The target was a bacterial putative pterin-4-alpha-carbinolamine dehydratase.

Target sequence: MSSLSSENCVEMTSGAKLCPTDEAKSYKGEIPDWHIIFDGMEKLERTFEFDSFAKALEFTNKIGDEAENQGHHPKLITEWGKTTVTWWTHFLGGLHKNDFIMAARTDSLAEKKSC

Starting Fv, with heavy chain (HC) and light chain (LC) each numbered sequentially: VH: EVQLVESGGGLVQPGGSLRLSCAASGFTSDFDAMNWVRQAPGKGLEWVGEIVLYQGRGTTHYAESVKGRFTISRDDSKNSLYLQMNSLKTEDTAVYYCARVDPVFDSSGFVVYKKIPWGQGTTVTVSS VL: DIVMTQTPLSLSVTPGQPASISCKSSQSLLDGSGINYLNWVLQKPGQSPQRLIYEASNRDSGVPDRFSGSGSGTDFTLKISRVEAEDVGVYYCMQDDEFWTFGQGTKLEIK

Modelled complex:
Amino acid sequence: MSSLSSENCVEMTSGAKLCPTDEAKSYKGEIPDWHIIFDGMEKLERTFEFDSFAKALEFTNKIGDEAENQGHHPKLITEWGKTTVTWWTHFLGGLHKNDFIMAARTDSLAEKKSC
Amino acid sequence: EVQLVESGGGLVQPGGSLRLSCAASGFTSDFDAMNWVRQAPGKGLEWVGEIVLYQGRGTTHYAESVKGRFTISRDDSKNSLYLQMNSLKTEDTAVYYCARVDPVFDSSGFVVYKKIPWGQGTTVTVSS
Amino acid sequence: DIVMTQTPLSLSVTPGQPASISCKSSQSLLDGSGINYLNWVLQKPGQSPQRLIYEASNRDSGVPDRFSGSGSGTDFTLKISRVEAEDVGVYYCMQDDEFWTFGQGTKLEIK
């Protein structure tokens, strides 16, 4: 079974659906450092820490490139020493499988040089 | 109040081409889905295809009966949906409708249902 | 492809009497969240289609409460408790789980 980080976001159709509860629990187990928060709807959020603003901004740009490649885009907040990343699917009112895929891909981008 | 207006129907010979248009109101969300549905004379409704625009990326899907011959496109600057029909056959004779899938959000930002407005239809006749 | 099968294909009803239309899908339309992706659409004579029921049982805005939908999975029913003259037309079930597929239609007439 391939991890979520190796999957591509699925194309949106008119039949796109919120992630079923059982599947969401399984996917969440692959991204244990992410929090499911409520901000008008459920969202996945994680803060990543760095030893400079420049490194935080570099990470933000890597996520931006990945978002453009996959066709699904996050909220990004970059501050001195940290970048906060939030994934959700607005027109569905919550979490789609693509949100879990992108969270896993975000984790892989953060681990590239430290693994 | 979304309103959809189809145009471009007419008489065409087998093997010919025709482009249908569907004028639609502007859309304010990062998701927009539009469908073409046709109805042959005296027959039922048949889905033709869809185009979905999500966060700047468009994708299309087609019924097997039209795949390879019909192309759905959109021009957001003109708020228009198009159906390019090539290699037309007599069985393509129908009234063609466009239909839009519009999510409706409550005050908390949750989707409460999806509206499906339909246009009035435009008639395509494929005949010698 | 999901195939939608309606019965009956034609229905002639005395005003004030009930009507019932059955729809079967070739695969389950029930998702893991408990939502059935089944719609009922009415096309009145000379008009564009209009949706009556979504998610198997929810009436669309402005639809009279004499219309009700029921069923789950593969078997669905539309009921009209008291047929009125304005209810004439063709009724389609439509799945929107995987693109759109329509049933053959049921023509309702007043006798």

Every structure and binding effect described here was predicted by computation, not measured.

The first candidate combined HC E50S with HC T59R and, relative to the starting design, was predicted to strongly disfavor complex formation. In CDR-H2, HC E50 had hydrogen-bonded to target S14, while HC T59 had rested against target E11 and bonded to the backbone of target M12. The variant could not be placed reliably on the target. Serine may have been too short or arginine too bulky, but the two effects could not be separated.

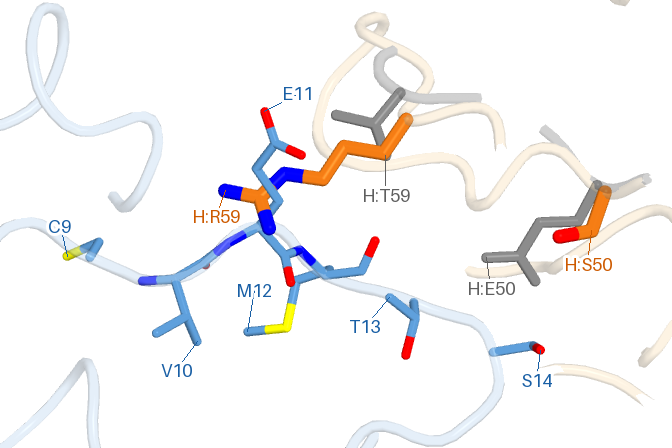
HC E50S and T59R laid onto the earlier pose beside target C9 to S14, with old side chains gray, new ones orange and target residues blue. These views use one predicted model apiece and draw its polar contacts as dashes; the description keeps to bonds found in a majority of the models.

Carrying LC S33N, the binder formed a stronger predicted interaction than the incumbent, which was still the starting design. This CDR-L1 serine had only grazed target P20, whereas asparagine hydrogen-bonded to the backbone of target L18. The longer side chain probably bridged a gap that serine could not. This candidate became the incumbent.

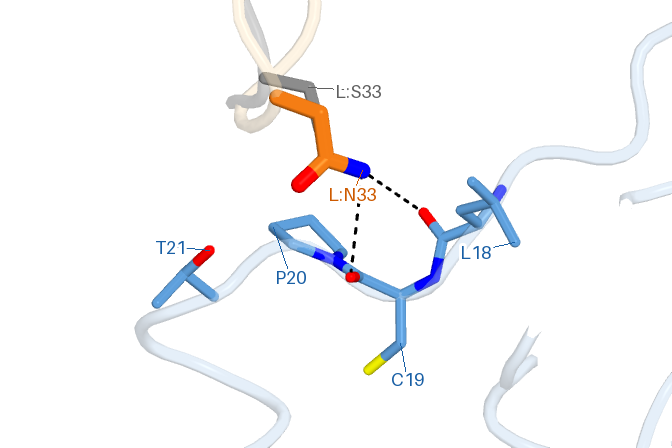
LC S33N beside target L18, C19, P20 and T21.

HC P103F was compared with the incumbent, and its predicted binding was judged about equivalent. The CDR-H3 proline had made marginal contact with target F91, and phenylalanine packed against it. That extra packing brought no clear benefit, so the mutation was set aside.

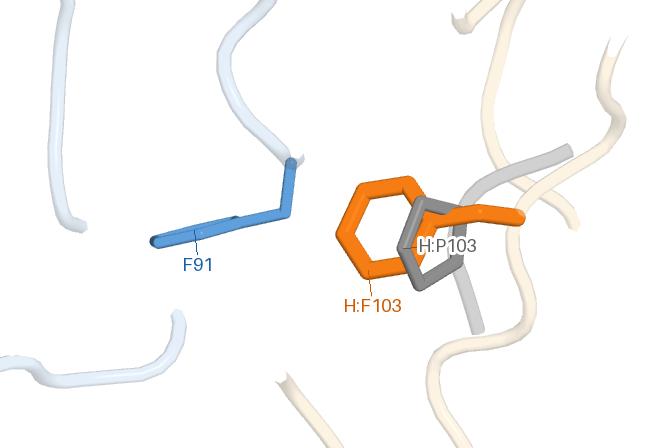
HC P103F beside target F91.

With HC Q55P in place, the binder was expected to bind far more loosely. The CDR-H2 glutamine had lain against target H73 and hydrogen-bonded to both its backbone and its side chain. No dependable pose emerged for the variant. Proline lacks the side-chain amide and restricts the loop backbone, and either could have contributed.

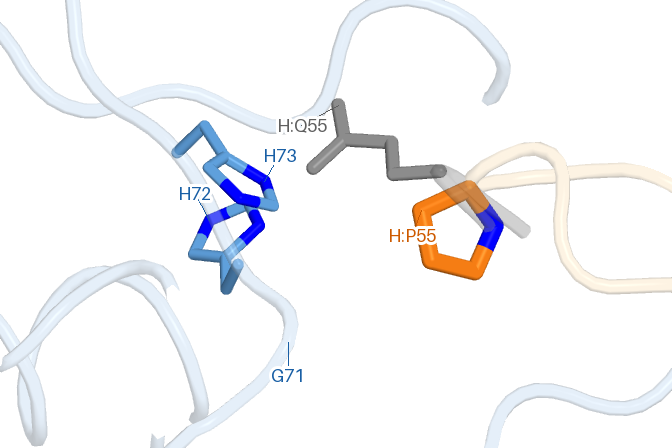
HC Q55P beside target G71, H72 and H73.

Per the model, HC P103Y probably left recognition of the target intact. Tyrosine packed against target F91 where proline had hardly reached it. As with phenylalanine, a ring here was not enough on its own, and the incumbent stayed.

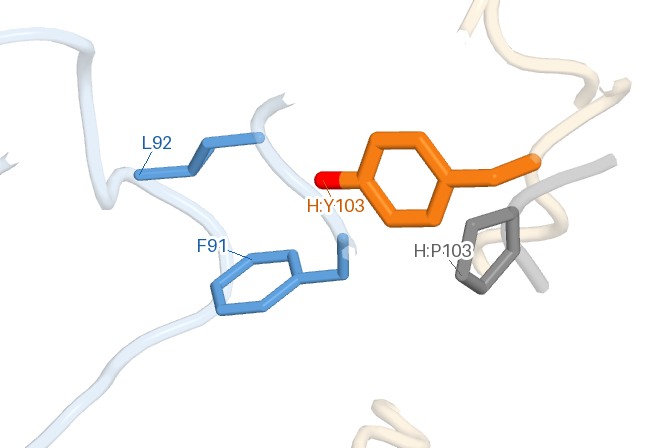
HC P103Y beside target F91 and L92.

Relative to the incumbent, HC F105I seemed to leave predicted complex formation unaffected. The CDR-H3 phenylalanine had leaned on target H90, which isoleucine only brushed, and HC F110 lost its contact with target G40. Neither contact appeared essential, but the mutation was not kept.

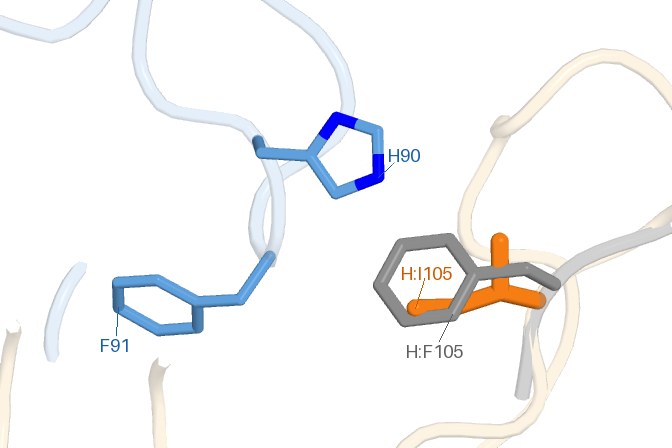
HC F105I beside target H90 and F91.

With HC F31Y, the modelled interaction roughly matched the incumbent's. Both rings packed against target F91 from CDR-H1, suggesting that the added hydroxyl was simply tolerated. Among the shifts elsewhere, HC F105 picked up target F91 and HC F110 let go of target G40. Phenylalanine was retained.

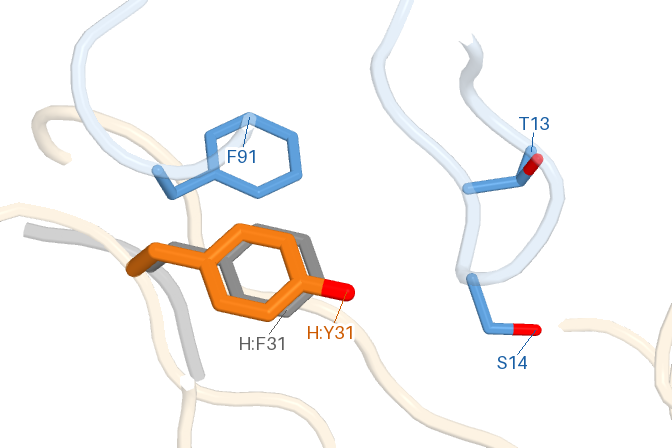
HC F31Y beside target T13, S14 and F91.

HC R57N was weighed against the incumbent, and its computed binding was judged far worse. The CDR-H2 arginine had hydrogen-bonded to the backbone of target E68 and N69, near the end of a helix, and packed against target G71. Exposed carbonyls at a helix end generally suit a long, positively charged donor. Asparagine gave no trustworthy pose and probably lacked the reach.

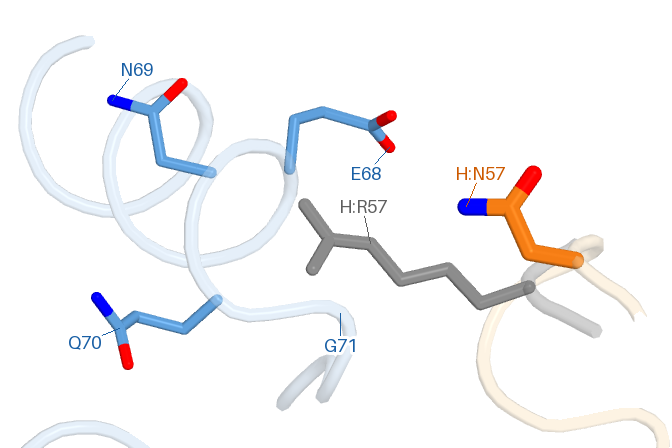
HC R57N laid onto the earlier pose beside target E68 to G71.

Once LC D97E was introduced, the binder was predicted to hold the target more loosely. The CDR-L3 aspartate had made a salt bridge and a backbone hydrogen bond with target K17, while glutamate merely skimmed target G15 and K17. Since the charge was unchanged, the extra methylene had presumably spoiled the geometry.

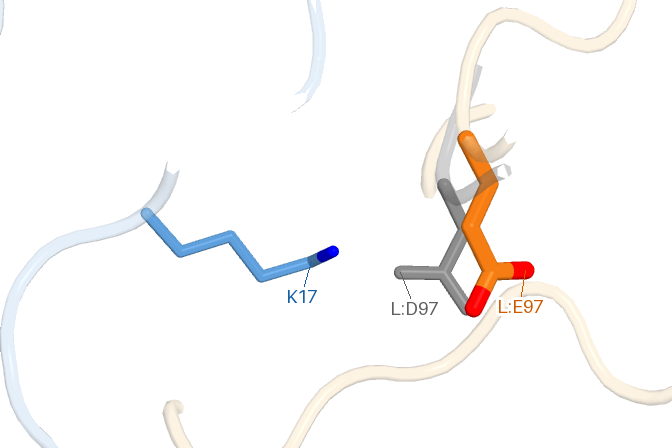
LC D97E beside target K17.

According to the model, HC R57S probably impaired recognition severely. Arginine's bonds to the backbone of target E68 and N69 gave way to a complex with no settled arrangement. Serine, like asparagine, is polar but short and neutral, so hydrogen-bonding ability alone seemed insufficient here.

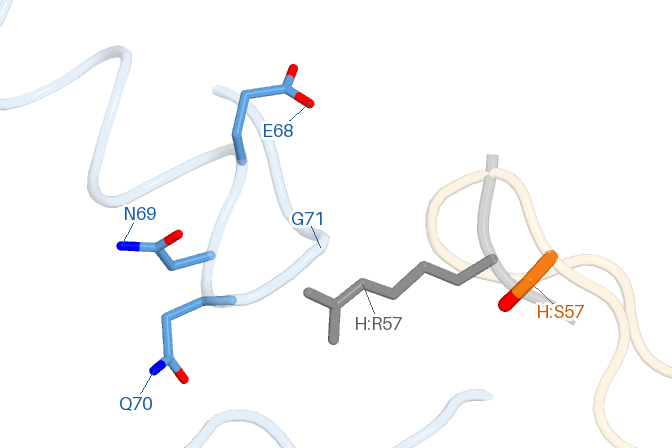
HC R57S laid onto the earlier pose beside target E68 to G71.

HC A33Y together with HC R57N was predicted to strongly disfavor complex formation relative to the incumbent. In CDR-H1, tyrosine packed against target S14, which alanine had scarcely touched. The asparagine bonded to the backbone of target G71 instead of target E68 and N69, and HC F110 lost target G40. Because HC R57N had already fared badly alone, the missing arginine was the likely cause, and the tyrosine did not rescue it.

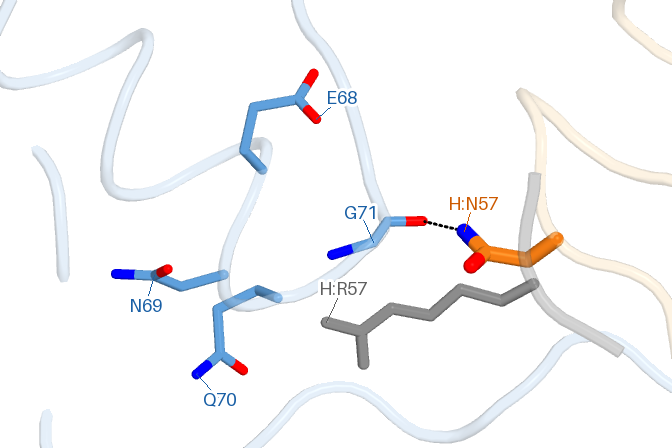
HC R57N beside target E68, N69, Q70 and G71.

Carrying HC Q55Y, the binder formed a far weaker predicted interaction than the incumbent. Glutamine's hydrogen bonds and packing with target H73 had no identifiable replacement, as the variant's placement was uncertain. With both proline and tyrosine faring poorly, the position appeared to need glutamine's slim shape and its amide, which can both donate and accept hydrogen bonds.

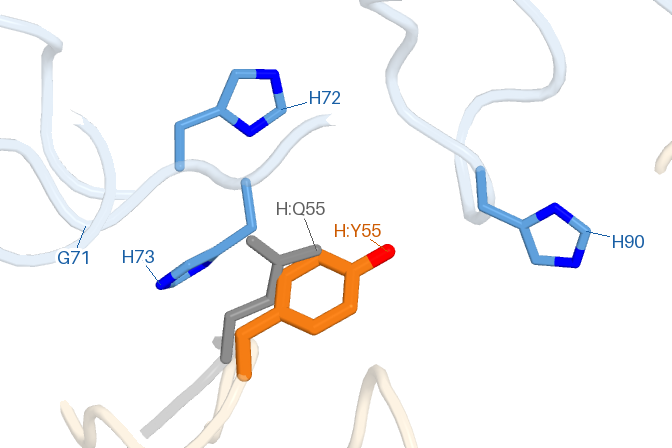
HC Q55Y beside target G71, H72, H73 and H90.

The candidate pairing HC G58V with HC P103F was set against the incumbent, and its predicted binding was judged better. HC position 58, in CDR-H2, made no lasting target contact as either glycine or valine. HC F103 packed against target F91 and L92, where proline had only grazed the former. Elsewhere, HC F31 gained packing with target T13, HC V101 met target S14, and HC K114 bonded to that serine's backbone, while HC F110 lost target G40.

HC P103F alone had been neutral, so the valine apparently mattered, by itself or in combination. It may have stiffened CDR-H2, but it was never tried alone and its contacts offered no explanation. Both mutations were carried forward.

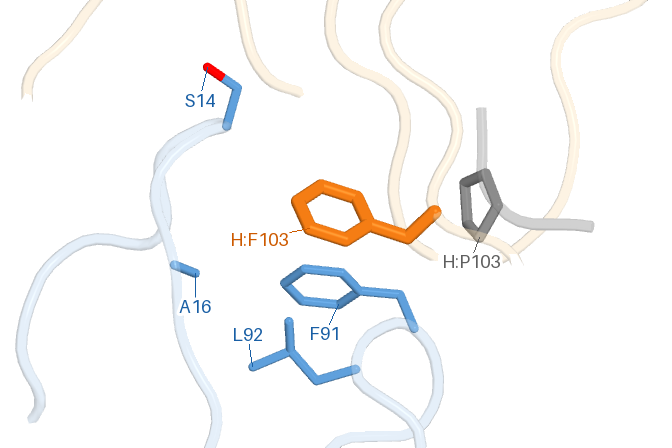
HC P103F beside target S14, A16, F91 and L92.

With HC F31D introduced, the binder was expected to bind far more loosely than the new incumbent. Phenylalanine had packed against target T13 and F91, whereas aspartate held no stable contact. HC V52 and Y54 gained some packing, but HC H61, V101 and F103 lost contacts with target E11, S14 and L92, respectively. Given that tyrosine had been tolerated, this spot probably called for an aromatic ring over a small charged group.

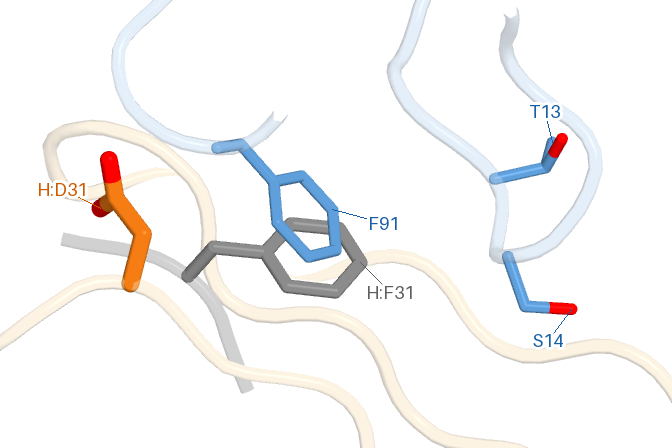
HC F31D beside target T13, S14 and F91.

Per the model, LC Y37D probably enhanced recognition of the target. The CDR-L1 tyrosine had lain against target K17, and aspartate formed a salt bridge with it, joining LC D31 and D97 around the same lysine. Charge pairing seemed to suit that residue better than ring packing did. HC T59 also gained a hydrogen bond to target E11, and framework residue HC H61 packed against that glutamate. This candidate became the incumbent.

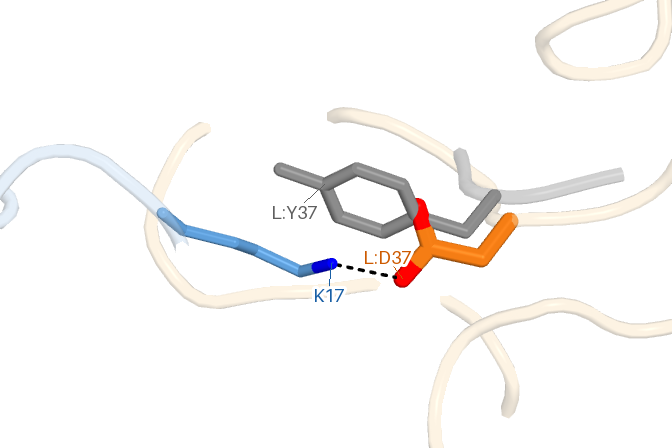
LC Y37D beside target K17.

Relative to that incumbent, HC F110Q seemed to leave computed complex formation unaffected. The CDR-H3 phenylalanine had packed against target F38, while glutamine hydrogen-bonded to the backbone of target G40. One contact may have offset the other, or neither mattered much. The mutation was not kept.

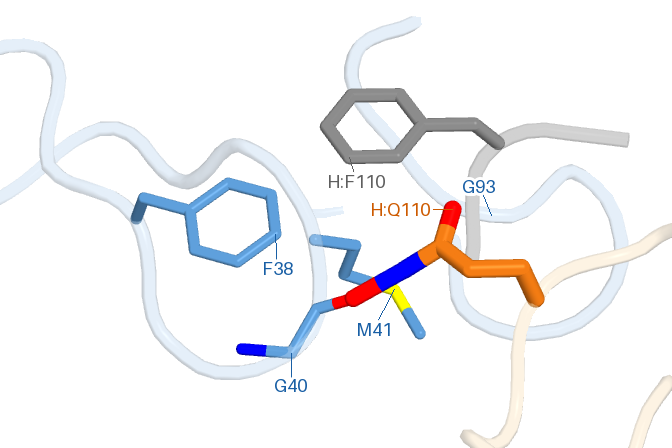
HC F110Q, with the old binder laid onto the new pose, beside target F38, G40, M41 and G93.

The best design overall carried HC G58V, HC P103F, LC S33N and LC Y37D. Its predicted binding was far better than the starting design's, and its interface was modelled with confidence.

Final sequence: VH: EVQLVESGGGLVQPGGSLRLSCAASGFTSDFDAMNWVRQAPGKGLEWVGEIVLYQGRVTTHYAESVKGRFTISRDDSKNSLYLQMNSLKTEDTAVYYCARVDFVFDSSGFVVYKKIPWGQGTTVTVSS VL: DIVMTQTPLSLSVTPGQPASISCKSSQSLLDGNGINDLNWVLQKPGQSPQRLIYEASNRDSGVPDRFSGSGSGTDFTLKISRVEAEDVGVYYCMQDDEFWTFGQGTKLEIK

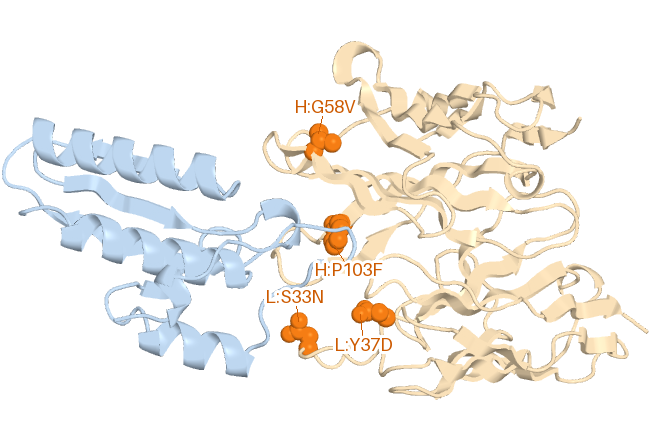
The whole final complex, with the target pale blue, the binder pale orange and side chains that differ from the start as orange spheres.

Taken together, the predictions favored precise polar contacts from CDR-H2: a glutamine at HC 55 for target H73, and an arginine at HC 57 for the backbone of target E68 and N69. HC E50 and T59 also looked worth preserving, although they were only changed together. HC Y54 contacted target M12, H72 and F91 but was never varied.

Around target F91 and L92, the predictions favored an aromatic ring at HC 31, plus phenylalanine at HC 103 when accompanied by valine at HC 58. On the light chain, they favored short acidic side chains at LC 37 and 97 for target K17, and asparagine at LC 33 for the backbone of target L18. HC 105 and 110 each tolerated the one substitution tried. The changes to avoid, by these predictions, were shortening HC R57, replacing HC Q55 with proline or a bulky ring, putting an acid at HC 31, and lengthening LC D97 even with its charge preserved.